The starting design is a 76-residue helical minibinder set against a DUF4176 domain-containing protein from Lactococcus.

Target sequence: MSSEEKKLNYLALGSVILLEGGEKRLMIIGRKQISSESKKEFDYAGVLFPEGYQSSENLYLFNHADIQSIFQLGLVDNEELDYQSVLSE

Starting binder sequence: SPEEEAARKAASLLESLLDLLEEKGGEFAEAIAEVDPDDEEAVLAILSVLGFSFEPEEELMRQAAIETFREWKRRR

Backbone model:
């Protein structure tokens, strides 16, 4: 295992999760997202499941540690694996 | 080679995902616990549920994922 493997830990797009303390599940639509308001980087951007994207006001920014449980995993193919390297930069 | 690199990436991501699912996976953790690591068809089935897709020519990646799952399970 190379050093690159130690940095590959993002859930794939389309994964459905529940946040700690949340009642509605979210679907991941983005990774490594920066809040324009706070300038903070978050691991994920999600939208309400099953509503999907409606407006930027309905985007949820969160981190790996905020995830309580996982209900569905997104697709991992060669393109996703290549992009995981980009996320680990 | 590109094939070897993809295999290493798949193994690394799968190991991280299995660790995460063991902690936070709920029904996924239960399904993973029930898989016999020596039953290759069952291992491939659970890998598919975890989102991993293998084209026929991606033999190294497929084998790396299978072996990663087996080793991960045997350590438990």
């Amino acid at each position: 295992m190379s050093s690159e493997e130690k940095k590959l830990n993002y859930l794939a797009l389309g994964s459905v999760i529940l946040l700690e303390g949340g009642e509605k599940r979210l679907m991941i639509i983005g990774r490594k997202q920066i809040s324009s308001e706070s300038k903070k980087e978050f691991d994920y951007a999600g939208v309400l499941f099953p509503e999907g994207y409606q407006s930027s006001e309905n985007l949820y920014l969160f981190n790996h540690a905020d995830i309580q449980s996982i209900f569905q995993l997104g697709l991992v193919d060669n393109e996703e694996l290549d992009y995981q390297s980009v996320l680990s930069e | 080679s590109p094939e070897e690199e993809a295999a290493r990436k798949a193994a690394s991501l799968l190991e991280s995902l299995l660790d995460l699912l063991e902690e936070k996976g709920g029904e996924f953790a239960e399904a993973i616990a029930e898989v016999d690591p020596d039953d290759e068809e069952a291992v491939l089935a659970i890998l598919s549920v975890l989102g991993f897709s293998f084209e026929p020519e991606e033999e190294l990646m497929r084998q790396a994922a299978i072996e990663t799952f087996r080793e991960w399970k045997r350590r438990r």

All structures and outcomes here come from a predictive model rather than measurement, so real binding may differ.

The binder lays its first helix across the target. From this helix, Leu17, Leu20 and Leu21 cover a hydrophobic patch formed by target Leu11, Ile70 and Leu73, while binder Lys9 and Leu13 meet the target helix around Leu81. Binder Phe28 and Leu50, from the second and third helices, also converge on target Leu73. In the loop that follows, binder Gly51 and Ser53 form backbone hydrogen bonds with target Val76. Each step is compared with the template, the best design up to that point.

The first step changes binder Leu20 to Phe, at a position resting against target Leu11 and Ile70. The modelled interface improves greatly, and Phe20 enters the template. The ring keeps the same partners, so it probably fills the hydrophobic space between them more completely.

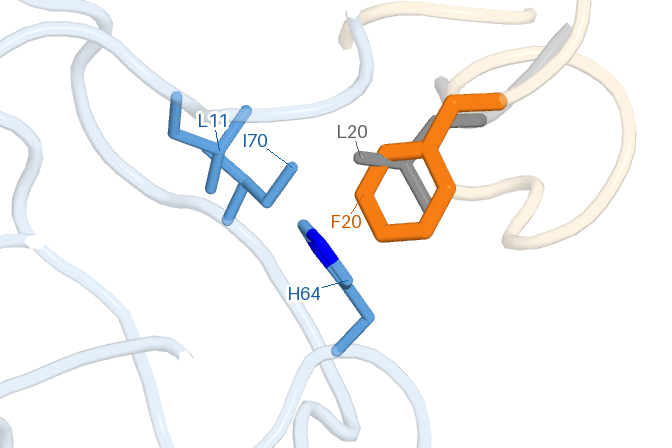
Leu20 to Phe beside target Leu11, His64 and Ile70, with the old side chain gray, the new one orange and target residues blue. These views use one predicted model apiece and draw its polar contacts as dashes; some don't hold up in repeat predictions, and the text doesn't count them.

Next comes Phe28 to Val in the binder's second helix, where the ring lies along target Ile70, Phe71, Gln72 and Leu73. This variant underperforms badly in silico and is dropped. Valine only grazes target Ile70 and Phe71, and binder Leu21 loses target Leu73. The side chain seems too short to reach this stretch properly.

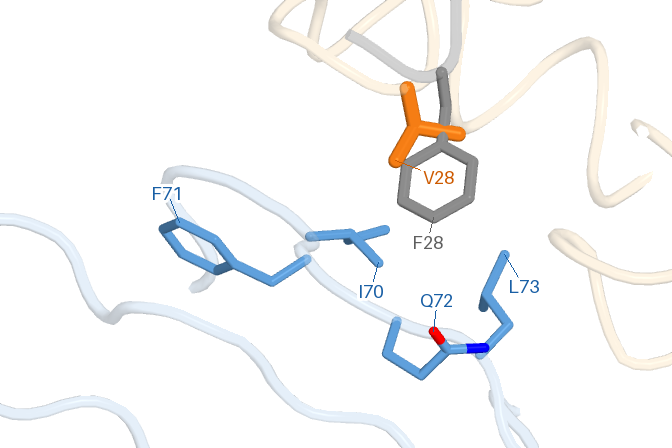
Phe28 to Val, with target Ile70, Phe71, Gln72 and Leu73.

Step three combines Lys9 to Ile, Ser16 to Thr, Lys24 to Val and Ser53 to Tyr. In the template, Lys9 forms a salt bridge with target Asp82, while the other three hydrogen-bond to target Leu8, Asn9, Ile67 and Val76. The modelled interface deteriorates sharply, so the template stands. Binder Tyr53 adds contact with target Leu75, but the salt bridge and the hydrogen bonds from binder positions 9, 16 and 24 disappear. Those polar losses may outweigh the added packing.

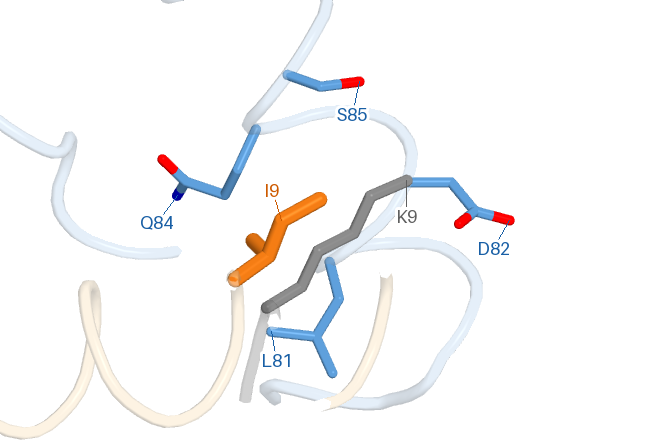
Lys9 to Ile near target Leu81, Asp82, Gln84 and Ser85.

The fourth step makes the replacements Ser1 to Gly, Phe28 to Leu, Ser53 to Ala and Trp72 to Phe. Binder Ser1 and Trp72 have no lasting target contact, whereas Phe28 spans target Ile70 to Leu73 and binder Ser53 pairs with the target's Val76 backbone. In silico, the design underperforms by a wide margin and is discarded. Binder Leu28 only brushes the target, and Ala53 lacks the backbone bond. Poor reach at position 28 would echo the valine result, though the causes cannot be separated.

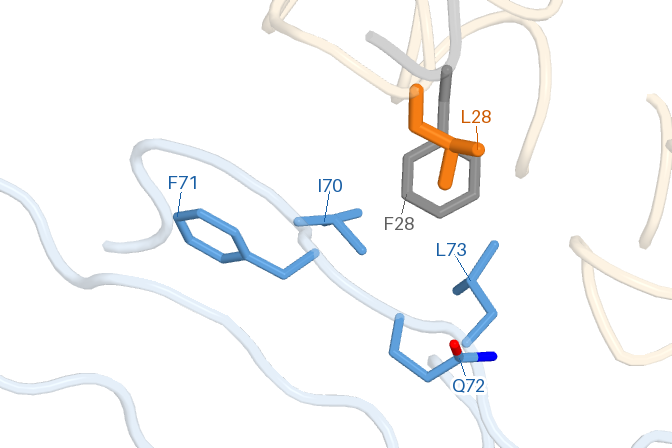
Phe28 to Leu alongside target Ile70 through Leu73.

Leu17 to Ala alters a residue in the middle of the binder's first helix that touches target Leu73. The modelled interface deteriorates severely, and Leu17 stays. The binder can no longer be placed reliably on the target, plausibly because a lone methyl group leaves a cavity in the hydrophobic cluster.

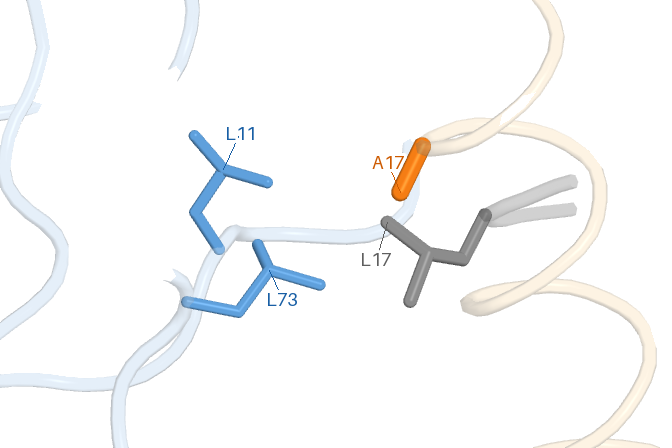
Leu17 to Ala, with target Leu11 and Leu73.

Step six is Lys9 to Arg. The binder's lysine leans on target Leu81, pairs with Asp82 and hydrogen-bonds to Ser85. The modelled interface is essentially unchanged in quality, and the template keeps lysine. Arginine preserves the salt bridge and bonds to the backbone of target Leu81, suggesting that either long, positive side chain can serve.

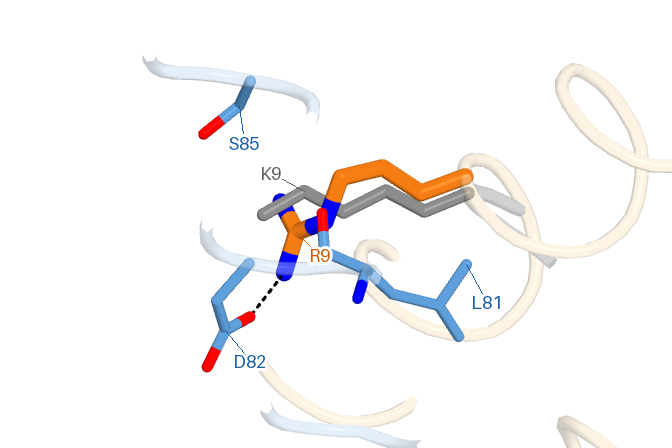
Lys9 to Arg facing target Leu81, Asp82 and Ser85.

In the binder's loop, Phe52 to Leu replaces a ring that sits on target Val76. The result underperforms heavily in silico and is set aside. Leucine still meets that valine, and binder Glu58 and Met61 even gain contacts with target Asn78, so the contacts do not explain the loss. The ring may help hold the loop in shape.

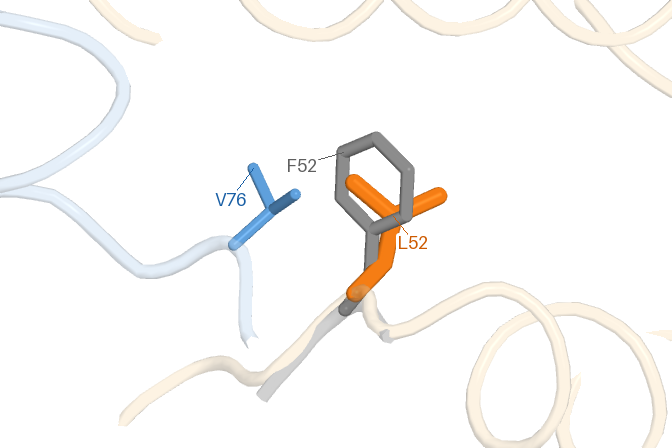
Phe52 to Leu next to target Val76.

Step eight changes Leu50 to Thr, where the binder's third helix meets target Leu73. A large deterioration of the modelled interface follows, leaving the template as it was. No dependable binding arrangement emerges. Threonine is shorter, more polar and less suited to a helix, any of which could disturb the cover over target Leu73.

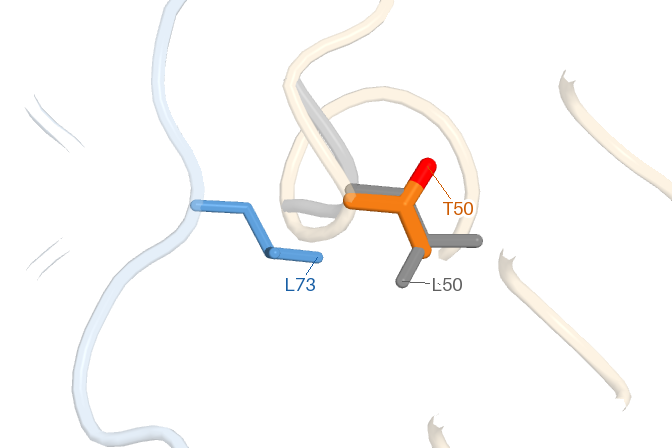
Leu50 to Thr beside target Leu73.

The ninth step is Leu13 to Gln, at a first-helix position lying against target Val76, Leu81 and Gln84. It strongly outperforms the template in silico, so Gln13 is carried forward with Phe20. Glutamine retains contact with target Leu81 and Gln84 while hydrogen-bonding to target Asn9 and the Tyr10 backbone. Binder Ser12 also gains a bond to target Asn9. The likely advantage is that the amide satisfies polar groups on this target loop, which a leucine side chain cannot do.

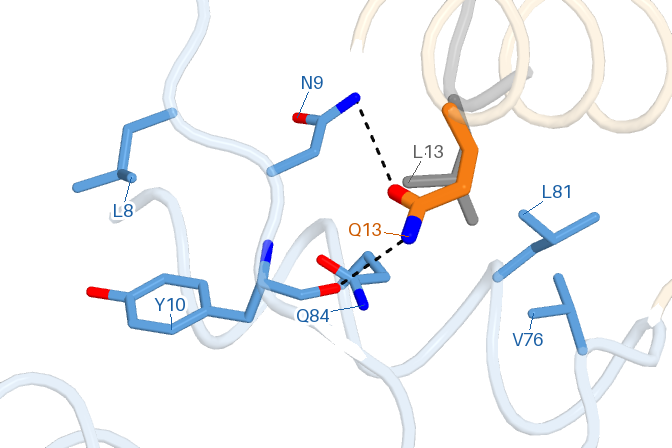
Leu13 to Gln among target Asn9, Tyr10, Val76, Leu81 and Gln84.

Step ten brings Ala6 to Pro, Lys9 to Arg, Ala10 to Val and Ser16 to Thr into the binder's first helix. Both alanines skim target Leu81, the lysine pairs with target Asp82, and the serine touches target Asn9. The modelled interface deteriorates markedly, and none is kept. The salt bridge survives, but binder Phe20 loses target Leu11 and binder Lys24 loses target Ile70. Proline, which disrupts helical hydrogen bonding, is a reasonable suspect, though it is not tested alone.

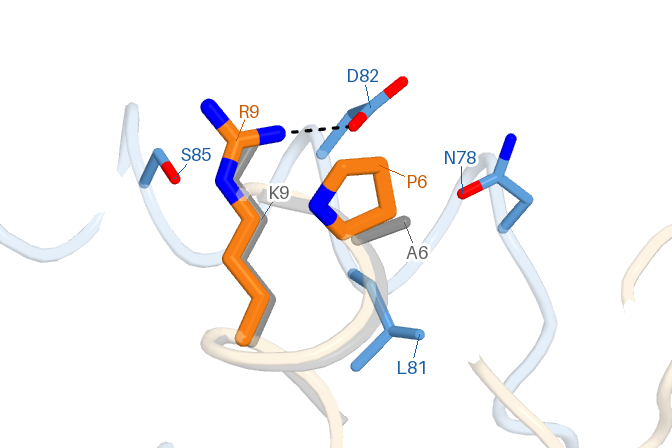
Lys9 to Arg and Ala6 to Pro, with target Asn78, Leu81, Asp82 and Ser85.

Ser12 to Glu, Gln13 to Leu, Lys24 to Met and Met61 to Arg arrive together. The serine and glutamine bond to target Asn9, the lysine bonds to the target's Ile67 backbone, and the methionine, in the fourth helix, lightly touches target Asn78 and Leu81. This combination underperforms greatly in silico and is rejected. Binder Met24 spreads over target Ile67 to Ile70, and binder Arg61 bonds to target Asn78. However, the hydrogen bonds from binder positions 12, 13 and 24 vanish and Leu21 loses its packing, which the new contacts apparently cannot offset.

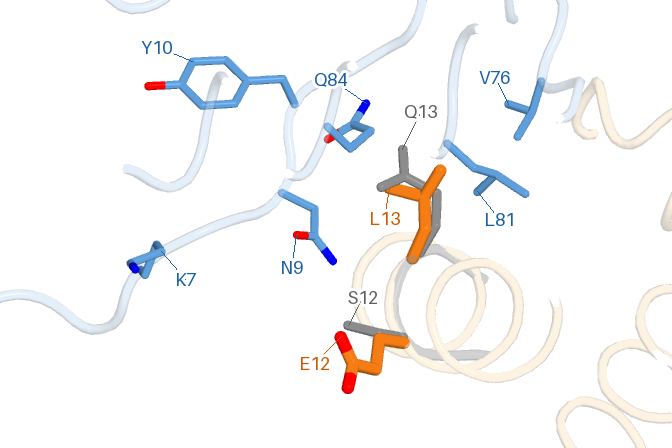
Gln13 to Leu and Ser12 to Glu near target Asn9, Tyr10, Val76, Leu81 and Gln84.

Step twelve changes binder Leu21 to Tyr, at a site nestled against target Ile70 and Leu73. The modelled interface deteriorates drastically, so leucine remains. The binder's placement becomes uncertain, perhaps because a bulky ring with a hydroxyl cannot fit into this hydrophobic space.

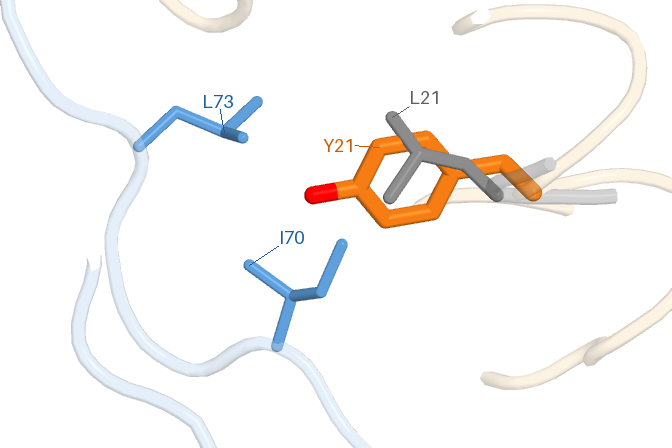
Leu21 to Tyr, with target Ile70 and Leu73.

The next set is Lys9 to Arg, Ser16 to Ala, Leu21 to Met and Leu50 to Ser. The lysine and serine engage target Asp82 and Asn9 respectively, and both leucines touch target Leu73. The variant substantially underperforms in silico and is not retained. Its position on the target is too uncertain for contacts to be read. Since Arg9 alone is neutral and Thr50 alone is damaging, a small polar residue at binder position 50 is a plausible contributor.

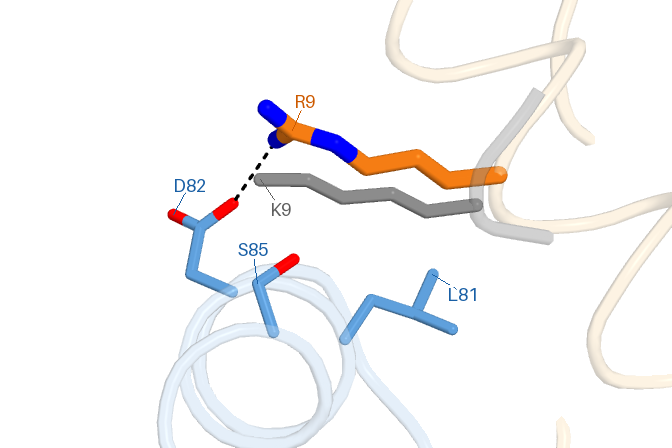
Lys9 to Arg shown with target Leu81, Asp82 and Ser85.

Step fourteen joins Gln13 to Tyr, Phe20 to Gln, Lys24 to Met and Leu50 to Tyr. Beforehand, the glutamine bonds to target Asn9 and Tyr10, the phenylalanine contacts target Leu11, His64, Ile67 and Ile70, the lysine bonds to target Ile67, and the leucine covers target Leu73. Here the modelled interface deteriorates steeply, and the template holds. Binder Tyr13 keeps the bond to target Tyr10, and binder Tyr50 still meets target Leu73. But binder Gln20 trades its hydrophobic contacts for a bond to the target's Asn9 backbone, while binder Met24 makes no hydrogen bond and Leu21 disengages. A weakened hydrophobic center is a likely cause.

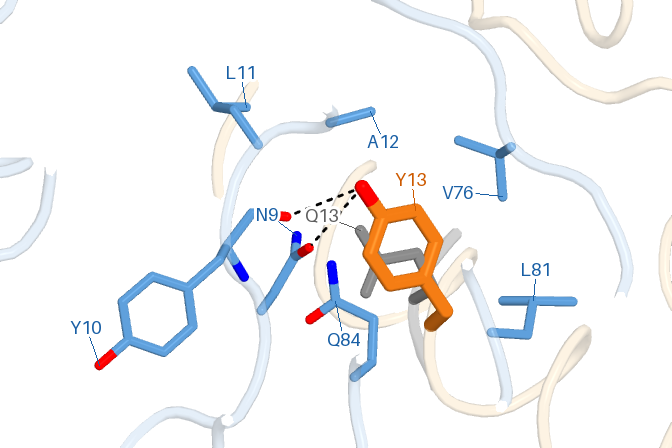
Gln13 to Tyr amid target Asn9, Tyr10, Val76, Leu81 and Gln84.

Ala45 to Glu changes a residue in the binder's third helix that has no persistent target partner. The two designs perform about equally in silico, and alanine is kept. Glutamate finds no partner either, which probably explains the indifference.

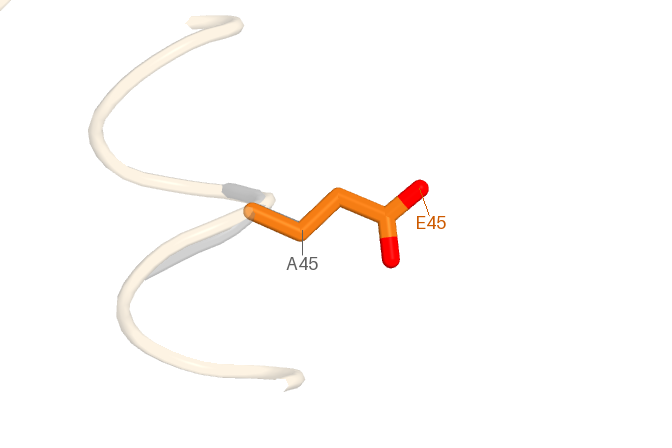
Ala45 to Glu, with no target residue near enough to be drawn.

Step sixteen returns to the binder ring on target Val76, with Phe52 to His. The modelled interface deteriorates considerably, and the replacement is dropped. Histidine still touches the valine, but hydrogen bonds are lost between binder Lys9 and target Ser85 and between binder Gln13 and target Asn9. Together with the leucine result, this suggests that the position needs a large aromatic ring.

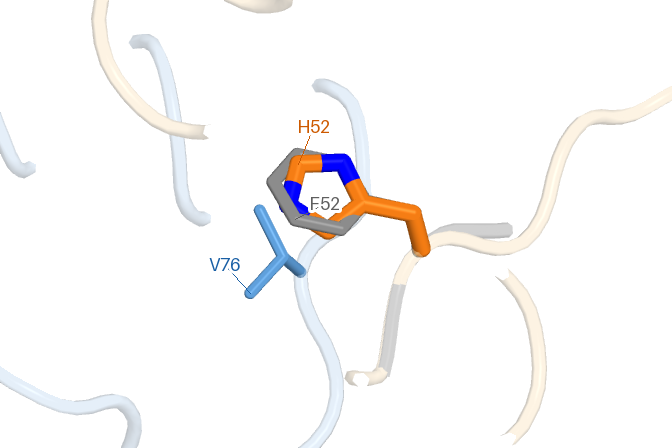
Phe52 to His beside target Val76.

Step seventeen makes the replacements Lys9 to Thr, Leu21 to Phe, Phe28 to His and Ser53 to Thr. The original residues supply the salt bridge to target Asp82, packing around target Ile70 and Leu73, and a backbone bond to target Val76. The design underperforms severely in silico and is abandoned. No trustworthy complex is predicted, so the cause is unclear, although crowding by a ring at binder position 21 would fit the earlier tyrosine result.

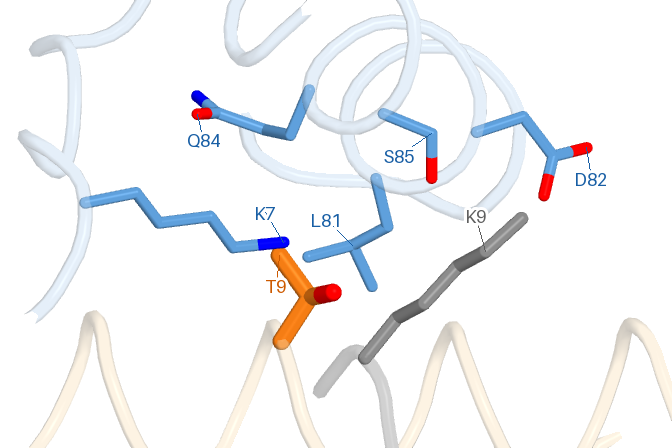
Lys9 to Thr near target Leu81, Asp82, Gln84 and Ser85.

Step eighteen combines Gln13 to Tyr, Phe28 to Lys, Asp39 to Ser and Phe52 to Tyr. The glutamine bonds to target Asn9 and Tyr10, the two rings rest on target Ile70 to Leu73 and on Val76 respectively, and the aspartate sits in a loop without steady target contact. The modelled interface improves, and all four enter the template. Binder Tyr13 lies against target Asn9, Val76, Leu81 and Gln84 while keeping the Tyr10 backbone bond. Binder Lys28 gives up the ring's packing but hydrogen-bonds to the backbone of target Phe71, and binder Tyr52 stays on target Val76. Lysine may have the reach that valine and leucine lack, though no single replacement can be credited.

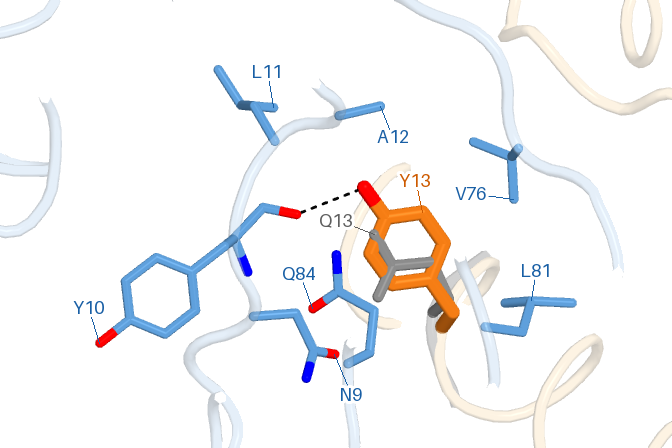
Gln13 to Tyr, with target Asn9 through Ala12, Val76, Leu81 and Gln84.

Step nineteen introduces Lys9 to Glu, Ala10 to Leu, Tyr13 to Ser and Lys28 to Phe. In that order, the old residues pair with target Asp82, graze target Leu81, bridge target Tyr10 and Leu81, and bond to target Phe71. The variant underperforms by a large margin in silico and is not adopted. Binder Leu10 gains packing and Phe28 recovers its former contacts, but Ser13 scarcely reaches the target and Glu9 puts a negative charge near target Asp82. Repulsion and the loss of the tyrosine's contacts probably both contribute.

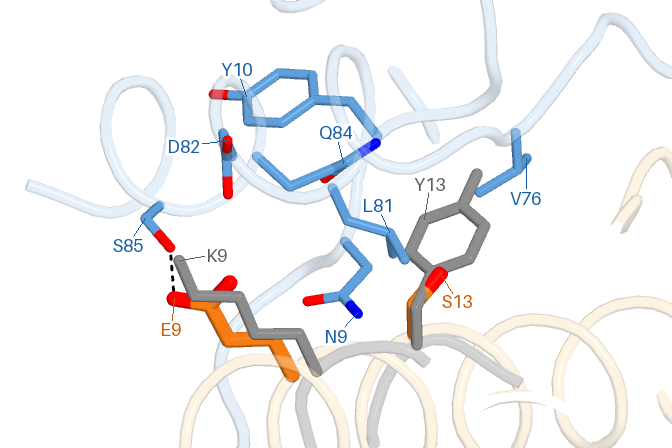
Tyr13 to Ser and Lys9 to Glu, with target Asn9, Tyr10, Leu81, Asp82 and Ser85.

The best design overall is the template from step eighteen, which differs from the start by Leu13 to Tyr, Leu20 to Phe, Phe28 to Lys, Asp39 to Ser and Phe52 to Tyr. It far outperforms the starting design in silico, and its interface is predicted with confidence.

Final binder sequence: SPEEEAARKAASYLESLLDFLEEKGGEKAEAIAEVDPDSEEAVLAILSVLGYSFEPEEELMRQAAIETFREWKRRR

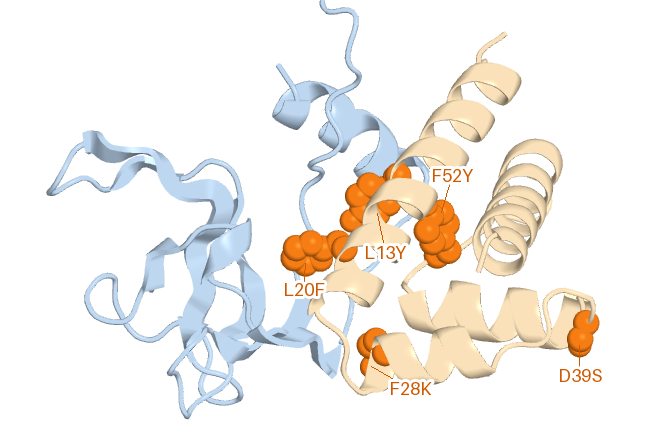
The whole final complex, with the target pale blue, the binder pale orange and side chains that differ from the start as orange spheres.

For this target, the predictions favor a closely fitted hydrophobic center over its Leu11, Ile70 and Leu73, supplied by phenylalanine at binder position 20 and leucines at 17, 21 and 50. Beside it, they favor a binder loop that pairs its backbone with target Val76 and carries phenylalanine or tyrosine at position 52.

Around that center, they favor side chains long enough to make polar contacts. Glutamine or tyrosine at binder position 13 reaches the target's Tyr10 backbone, lysine or arginine at 9 pairs with target Asp82, and lysine at 24 bonds to the target's Ile67 backbone, although that lysine is only ever replaced in combinations. Binder position 28 appears to need reach, through phenylalanine's packing or, as in the best design, lysine's hydrogen bond. The predictions argue against alanine at binder position 17, bulky rings at 21, valine and probably leucine at 28, small polar residues at 50, leucine or histidine at 52 and, more tentatively, proline in the first helix or a negative charge facing target Asp82.